# Changing a minibinder, side chain by side chain

Our target was a YbaK/aminoacyl-tRNA synthetase-associated domain-containing protein from the Patescibacteria group.

The target sequence, possibly a single domain: MNVEEFLKSKGVDYILHEHPAVYTCGEAEEYNKNIPGIAAKNLFLRDKKGTRYFLVVSPAKKQIDLKKFAQLAEVNKVTFASKETLEGKLGLAAGAVSPFGLLNDTDKEVELFIDEEIYNADIVSFHPNINTATLELSKDMFRKFLEVIERKFKIIGL

The starting minibinder, 64 residues long: SIEEILARLSAQRDELFRQINENGGSEPNPRVRRLYEEYKEVAAAYEAYKEIYERLQREADDDQ

Folding the sequences together gives this model.
Amino acid sequence: MNVEEFLKSKGVDYILHEHPAVYTCGEAEEYNKNIPGIAAKNLFLRDKKGTRYFLVVSPAKKQIDLKKFAQLAEVNKVTFASKETLEGKLGLAAGAVSPFGLLNDTDKEVELFIDEEIYNADIVSFHPNINTATLELSKDMFRKFLEVIERKFKIIGL
Amino acid sequence: SIEEILARLSAQRDELFRQINENGGSEPNPRVRRLYEEYKEVAAAYEAYKEIYERLQREADDDQ
Repeated sequence: MNVEEFLKSKGVDYILHEHPAVYTCGEAEEYNKNIPGIAAKNLFLRDKKGTRYFLVVSPAKKQIDLKKFAQLAEVNKVTFASKETLEGKLGLAAGAVSPFGLLNDTDKEVELFIDEEIYNADIVSFHPNINTATLELSKDMFRKFLEVIERKFKIIGL
Repeated sequence: SIEEILARLSAQRDELFRQINENGGSEPNPRVRRLYEEYKEVAAAYEAYKEIYERLQREADDDQ
């Protein structure tokens, strides 16, 4: 699914930033420092049994405590989902995880969790399923995106 | 007041965002590039005043 076509069709406004492919933290930081607000990162996790899957959206610079997340999701332990599962459920490569991948989760099996710092940020940026572009959204536009995908989500403190 | 400054800056930021979006959001366009530089300045000013406001609120609460 083309992310820009979806956002335009739903009236979700954004600022597009095109850049060379980003493969390292240094490359990402170079482009991110010219974009206001908070850059997001996305963790695609599963419970130990492989019966529940989670997409966690958090600030890129924040170290995430997976044990704390497991407690909040009411599971014993979490681990990263496999590359095959990521591609199968979200249609995404490992380096391009984003909440826009939820458009490919047609069975609505992936549970969405959003760090409160991201939810309350005045400006937030994401890769639109590719590492050669970054989308910058205002708070209102990110919240509109969450509304138009018609997915339940939880706001959490990590 | 700082509250009035914040309201004005957020309105300016949101209007610049709208203008950038209406012009396709392309950074290579000289007009959009100038709008985006102004937008960044307003966003930074907003964040600076917001930080000051929040600090003053915390200090007022701590003094009670």

Nothing was measured in a lab: every structure and every outcome was a computer prediction.

## K40Y

According to the prediction, the K40Y variant bound the target worse than the starting design, our current lead. Lys40, in the binder's second helix, had only grazed the target's Asn34 and Pro36. With tyrosine there, the binder could not be placed reliably. Perhaps a rigid ring fitted less easily than a flexible lysine, but those light contacts did not settle the matter.

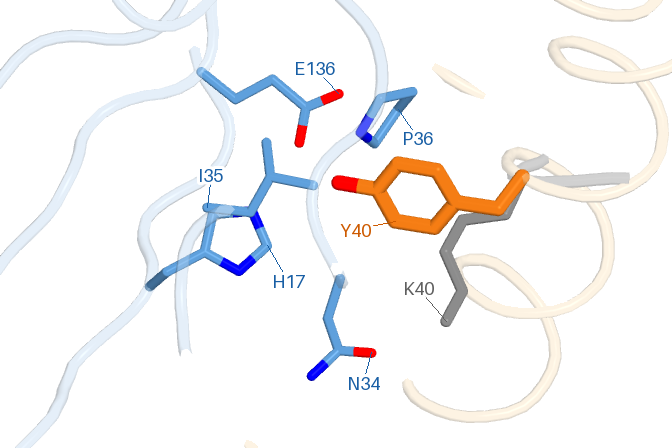
K40Y laid onto the earlier pose, with the old side chain gray, the new one orange, and target residues including Asn34 and Pro36 blue. Only one of the repeated predictions is pictured each time, with dashes for its possible hydrogen bonds; a bond that most other predictions lack is treated as absent in the text.

## I20V

Judged against the current lead, I20V made essentially no difference to predicted binding. Ile20, in the binder's first helix, rested against the target's Ile15, and valine did the same with one carbon fewer. This hydrophobic contact apparently tolerated a small trim. The lead kept isoleucine.

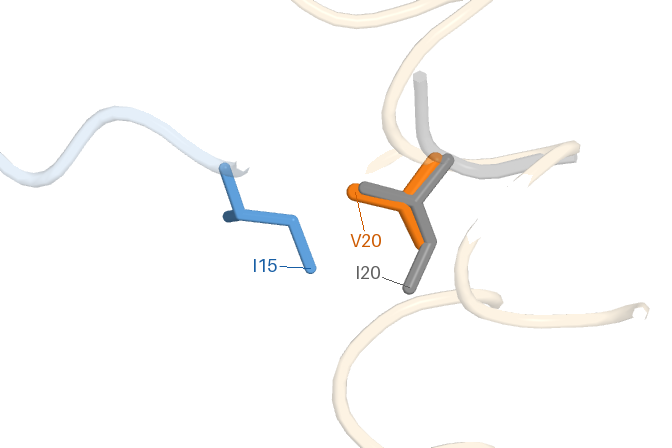
I20V beside the target's Ile15.

## F17Y+E27T

When F17Y+E27T was assessed, it was predicted to bind less strongly than the current lead. Phe17, in the binder's first helix, had lain against the target's Asp13, Tyr14 and Ile15, while Glu27, in the binder's loop, had no lasting partner. The variant gave no trustworthy pose. We might suspect the hydroxyl added to a closely packed ring, but the two changes were not separated.

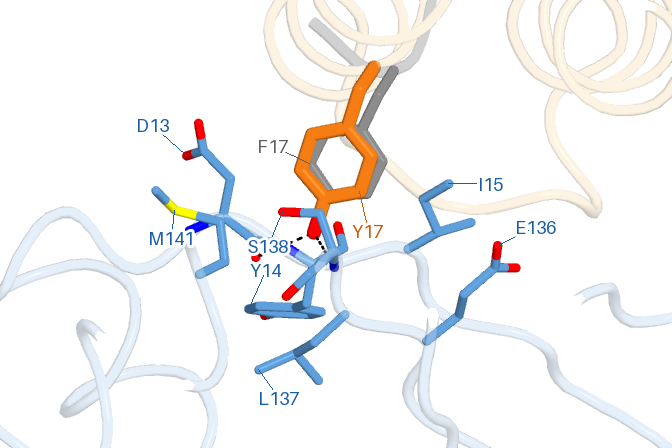
F17Y with the target's Asp13, Tyr14, Ile15 and Met141.

## N21T+E47M

The prediction had N21T+E47M binding better than the current lead, and both changes were carried forward. In the binder's first helix, Asn21 had touched the target's Asp13 and hydrogen-bonded to the backbone of its Tyr14. Threonine gave up that bond and packed against both residues. In the second helix, Glu47 had sat near the target's Asp122, negative beside negative, whereas methionine just brushed it. The binder's Phe17 also gained contact with the target's Ser138.

Relief of charge repulsion was a plausible explanation, though the threonine may have contributed too. Notice that the design improved even while losing a hydrogen bond.

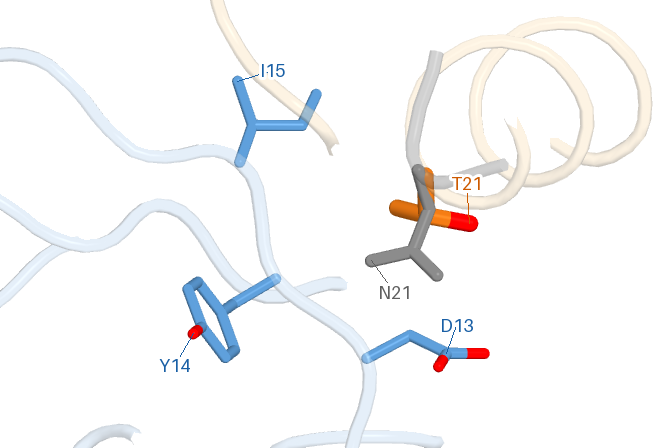
N21T beside the target's Asp13, Tyr14 and Ile15.

## F17D

Compared with the new lead, F17D greatly diminished predicted binding. By now the binder's Phe17 bridged two stretches of the target: Asp13, Tyr14 and Ile15 in one, and Leu137, Ser138 and Met141 in the other. With aspartate, no dependable pose emerged. The change probably cost that broad packing, and it would also have brought a negative charge close to the target's Asp13.

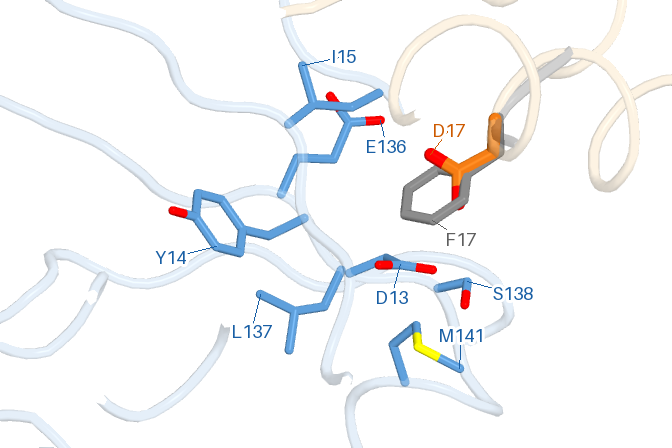
F17D laid onto the earlier pose, among target residues including Asp13, Ile15, Leu137 and Met141.

## R13L+I20E

For R13L+I20E, computed binding was far weaker than the current lead's. Both positions lay in the binder's first helix, where Arg13 had skimmed the target's Asp122 and Ile123, and Ile20 had leaned on its Ile15. The variant's placement was uncertain. Burying a carboxylate against a hydrocarbon side chain is costly, which could explain why valine was tolerated at position 20 and this variant was not, although this pair alone could not tell us which change was responsible.

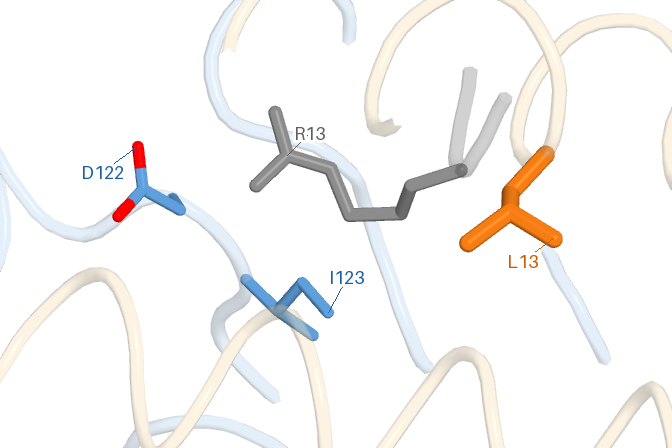
R13L laid onto the earlier pose, near the target's Asp122 and Ile123.

## F17V

According to the prediction, F17V bound far worse than the current lead, and the complex had no convincing arrangement. Valine kept binder position 17 hydrophobic and added no charge, so being oily was evidently not enough. A short, branched side chain probably could not reach from the target's Ile15 across to its Met141 as the phenyl ring had.

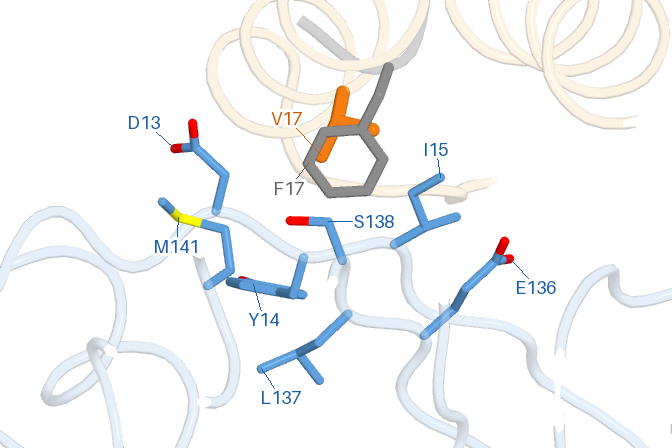
F17V with the target's Tyr14, Ile15, Ser138 and Met141.

## P28K

Set against the current lead, P28K improved predicted binding, and it joined N21T+E47M in the lead. Pro28, in the binder's loop, had made no consistent contact with the target. Lysine reached the target's Glu18, on a strand, and formed a salt bridge. Elsewhere, the binder's Tyr39 lost its contact with the target's Pro36. The new charge pair was the likeliest source of the gain, though removing proline may also have freed the loop's backbone.

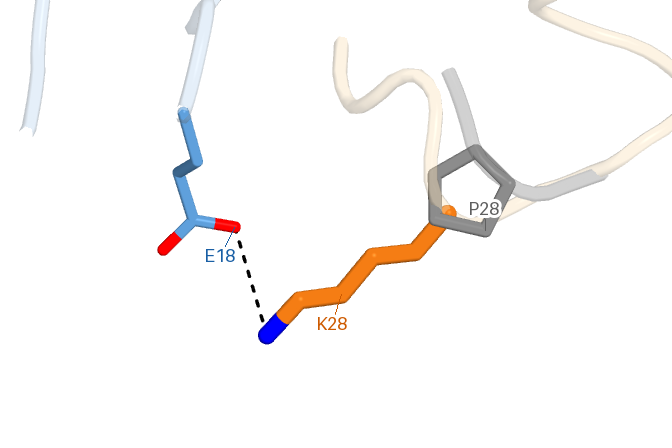
P28K and the target's Glu18.

## R13L+G25R

On assessment, R13L+G25R was expected to bind about as strongly as the current lead, so neither change was kept. The binder's Leu13 retained a light touch on the target's Ile123 but none on Asp122. In the binder's loop, Gly25 had made a backbone-to-backbone hydrogen bond with the target's Leu16. Arginine preserved it and found more on the target: packing against Lys8 and Tyr14, a hydrogen bond to the Tyr14 backbone, and a salt bridge with Asp13. Packing shifted elsewhere too, including the loss of the binder's Phe17 contact with the target's Ser138.

Why did the extra contacts bring no gain? Arginine's positive charge lay near the target's Lys8, which may have offset them. And since R13L was tolerated here, I20E became the stronger suspect in R13L+I20E.

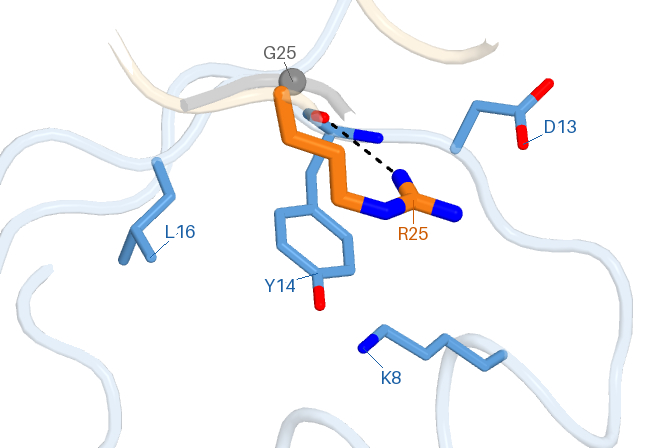
G25R with the target's Lys8, Asp13, Tyr14 and Leu16.

## Y36W+A43G

The prediction put Y36W+A43G far below the current lead in binding. In the binder's second helix, Tyr36 had packed against the target's Ile15, His17 and Glu136, hydrogen-bonding to the latter two, and Ala43 had sat against the target's Pro36. No reliable pose remained to inspect. Tryptophan is bulkier and lacks tyrosine's hydroxyl, while glycine removes a methyl group and tends to loosen a helix, so either could have done harm.

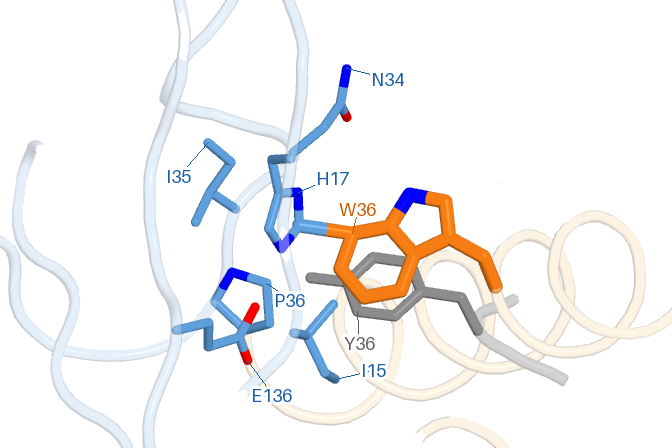
Y36W near the target's Ile15, His17 and Glu136.

## E27R+K50M

Relative to the current lead, E27R+K50M reduced modelled binding. In the binder's loop, Arg27 merely grazed the target's Leu16 and His17, as glutamate had. In the second helix, Lys50 had formed a salt bridge with the target's Asp122, and methionine found no steady partner. The binder's Arg13 took up a bridge to that aspartate, and its Phe17 gained contact with the target's Leu137, apparently without making up the difference. The contacts pointed toward the loss of Lys50, though neither change was tried alone.

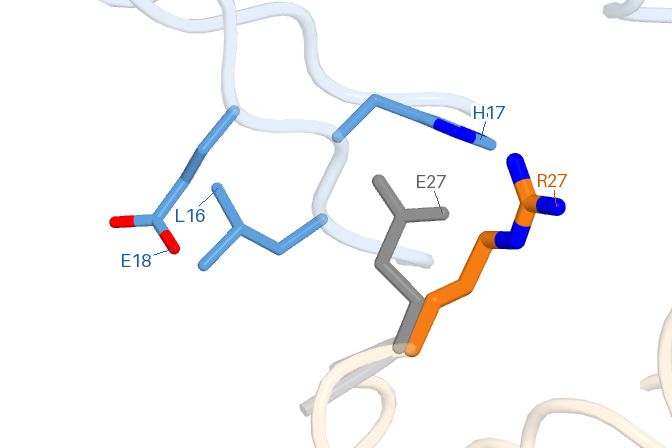
E27R alongside the target's Leu16, His17 and Glu18.

## Y36N

With Y36N, computed binding came out far weaker than the current lead's, and the binder's position was left in doubt. This time the binder's Tyr36 was changed by itself. Asparagine can make hydrogen bonds, but it was probably too short to reach the target's His17 and Glu136 in the same way, and it had no ring to lay against the target's Ile15.

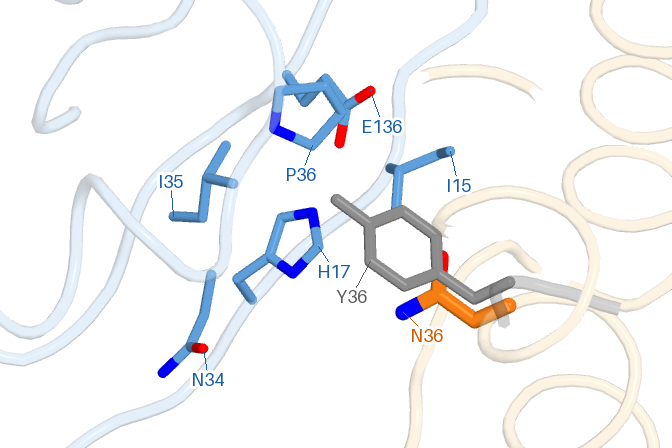
Y36N with target residues including Ile15, His17 and Glu136.

## K40E+A43L

By the prediction, K40E+A43L bound far worse than the current lead. Both second-helix positions had faced the target's Pro36: Ala43 packed against it, while Lys40 lightly touched it and the target's Asn34. The variant could not be confidently placed. Leucine may have crowded a space suited to a methyl group, but the charge reversal at position 40 could also have mattered.

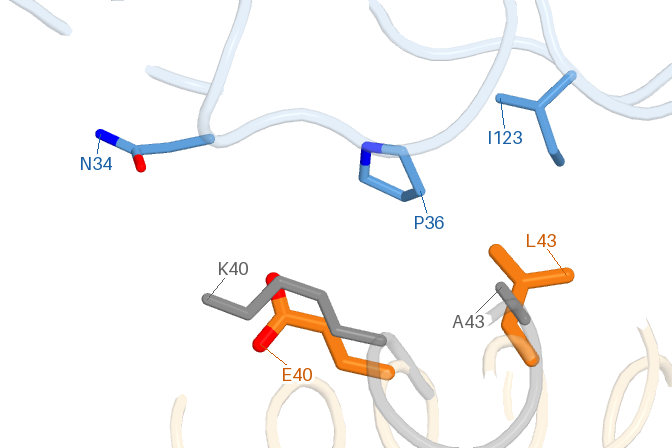
K40E+A43L near the target's Asn34, Pro36 and Ile123.

## F17A+K50R

Judged against the current lead, F17A+K50R sharply diminished predicted binding. Here we did have a pose to examine. The binder's Phe17 had packed against the target's Asp13, Ile15, Ser138 and Met141, whereas alanine only skimmed the stretch from Asp13 to Ile15. The binder's Arg50 kept the salt bridge with the target's Asp122 but lay near its positive Lys139. Among other shifts, the binder's Asp14 approached the target's like-charged Asp140, and the binder's Ala43 lost contact with the target's Pro36.

Given the results for F17D and F17V, the missing ring was the most likely cause.

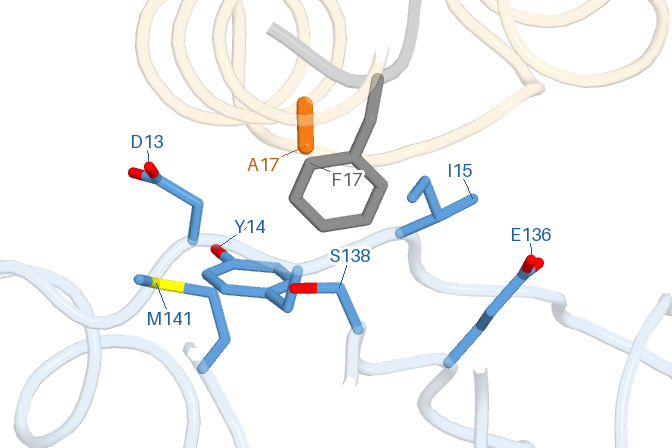
F17A with the target's Asp13, Ile15, Ser138 and Met141.

## G25R

Assessed alone, G25R was predicted to bind about as strongly as the current lead, which stayed as it was. The binder's Arg25 again kept glycine's backbone bond to the target's Leu16, packed against its Lys8 and Tyr14, and hydrogen-bonded to the Tyr14 backbone. Again it sat near the positive charge of that lysine, and the binder's Phe17 lost touch with the target's Ser138. Gains and costs may simply have cancelled.

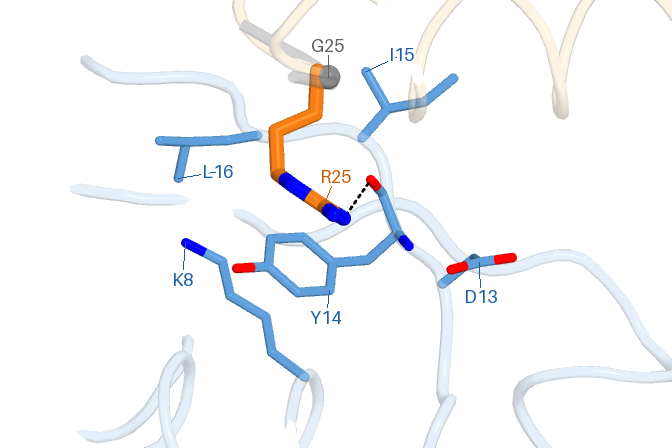
G25R beside target residues including Lys8, Tyr14 and Leu16.

## Y39I+A43W

According to the prediction, Y39I+A43W bound far worse than the current lead, with no credible pose. Tyr39, in the binder's second helix, had packed against the target's Ile15 and Glu136 and hydrogen-bonded to that glutamate, a bond isoleucine's side chain cannot make. Tryptophan, meanwhile, put a very large ring where the binder's Ala43 had met the target's Pro36. Lost contacts, crowding or both could have been responsible.

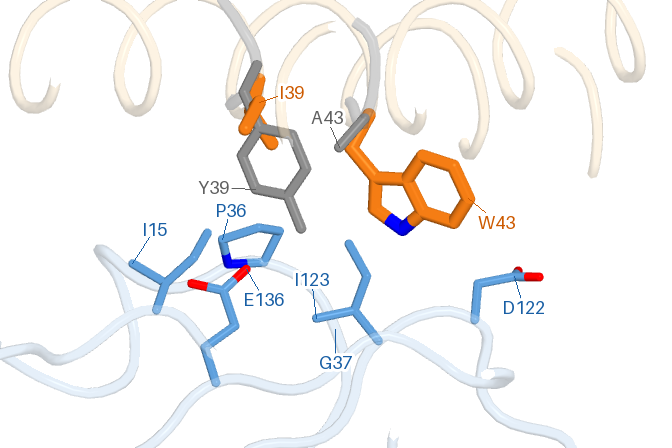
Y39I+A43W laid onto the earlier pose, with the target's Ile15, Pro36, Ile123 and Glu136.

## G25R+E27V

Compared with the current lead, G25R+E27V improved computed binding, and both changes were carried forward. The binder's Arg25 made the same contacts as it had alone, but the rest of the loop now engaged. Where Glu27 had only brushed the target's Leu16 and His17, Val27 made a backbone-to-backbone hydrogen bond with the leucine and packed against the histidine. The binder's Ser26 gained packing on the target's Leu16 and a hydrogen bond to its Glu18, and the binder's Lys28 packed against that glutamate.

Because G25R alone had been neutral on this same lead, valine made the difference, at least with arginine present. Valine favors an extended backbone, so it may have helped the loop lie along the target's strand. It also removed a negative charge from the neighborhood of the target's Glu18.

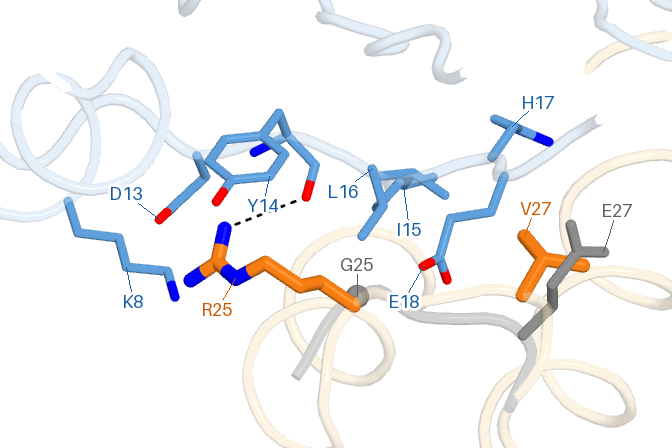
G25R+E27V with the target's Lys8, Tyr14, Leu16, His17 and Glu18.

## Y36I+K40I

When Y36I+K40I was assessed, its predicted binding was far weaker than the new lead's, and its pose was unreliable. Isoleucine at binder position 36 offered neither the ring nor the hydroxyl that had engaged the target's Ile15, His17 and Glu136. That fitted what we saw with Y36N, although the binder's Lys40, by now packed against the target's Pro36, may have been missed as well.

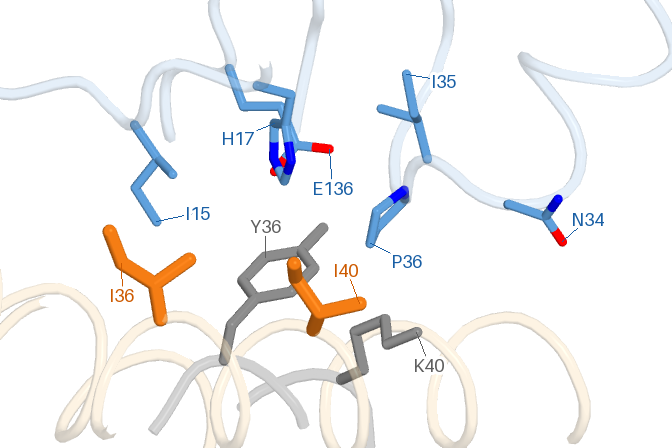
Y36I+K40I near the target's Ile15, His17, Pro36 and Glu136.

## S26L+A43K

The prediction had S26L+A43K binding far worse than the current lead, and it yielded no dependable complex. In the binder's loop, leucine replaced a serine that had touched the target's Leu16 and hydrogen-bonded to its Glu18. In the second helix, a long, charged lysine replaced the alanine facing the target's Pro36. Either change could have disturbed a close fit.

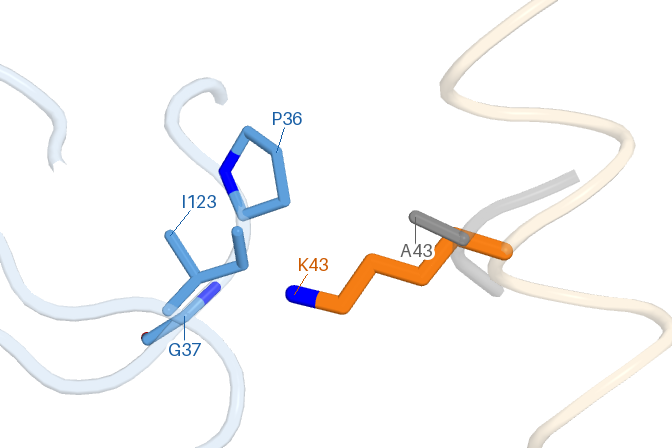
A43K with the target's Pro36, Gly37 and Ile123.

## What this target wanted from a binder

The best design overall carried N21T+G25R+E27V+P28K+E47M. It was predicted to bind far better than the starting design, with a confidently modelled interface.

Its sequence was: SIEEILARLSAQRDELFRQITENGRSVKNPRVRRLYEEYKEVAAAYMAYKEIYERLQREADDDQ

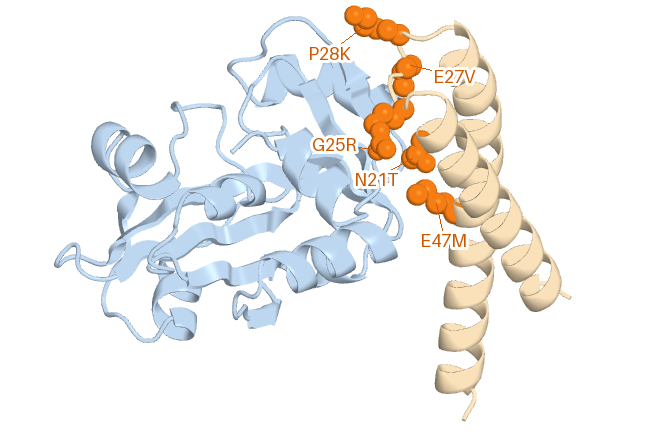
The whole final complex, with the target pale blue, the binder pale orange, and side chains that differ from the start as orange spheres.

So what did the predictions favor? The clearest preferences were for two aromatic residues on the binder. Phe17 spanned the target's Asp13, Tyr14, Ile15 and Met141, and Tyr36 combined ring packing with hydrogen bonds to the target's His17 and Glu136. Every variant that replaced either lost ground, even when the replacement was aromatic. The target's Ile15 was also covered by the binder's Tyr39 and by position 20, where isoleucine or valine served. Facing the target's Pro36, the predictions favored keeping Lys40 and the small Ala43, though binder positions 39 and 43 were only ever changed alongside another.

In the binder's loop, they favored backbone hydrogen bonds to the target's Leu16, with Val27 in the company of Arg25, and with Ser26 and Lys28 meeting the target's Glu18. Near the target's Asp122, they favored a positive Lys50 and a neutral Met47, the latter introduced together with Thr21.

The things to avoid, on these predictions, were shrinking the aromatic anchors and, more tentatively, putting glycine or a large residue at position 43, or placing an acid against the target's Ile15 or beside its Asp122.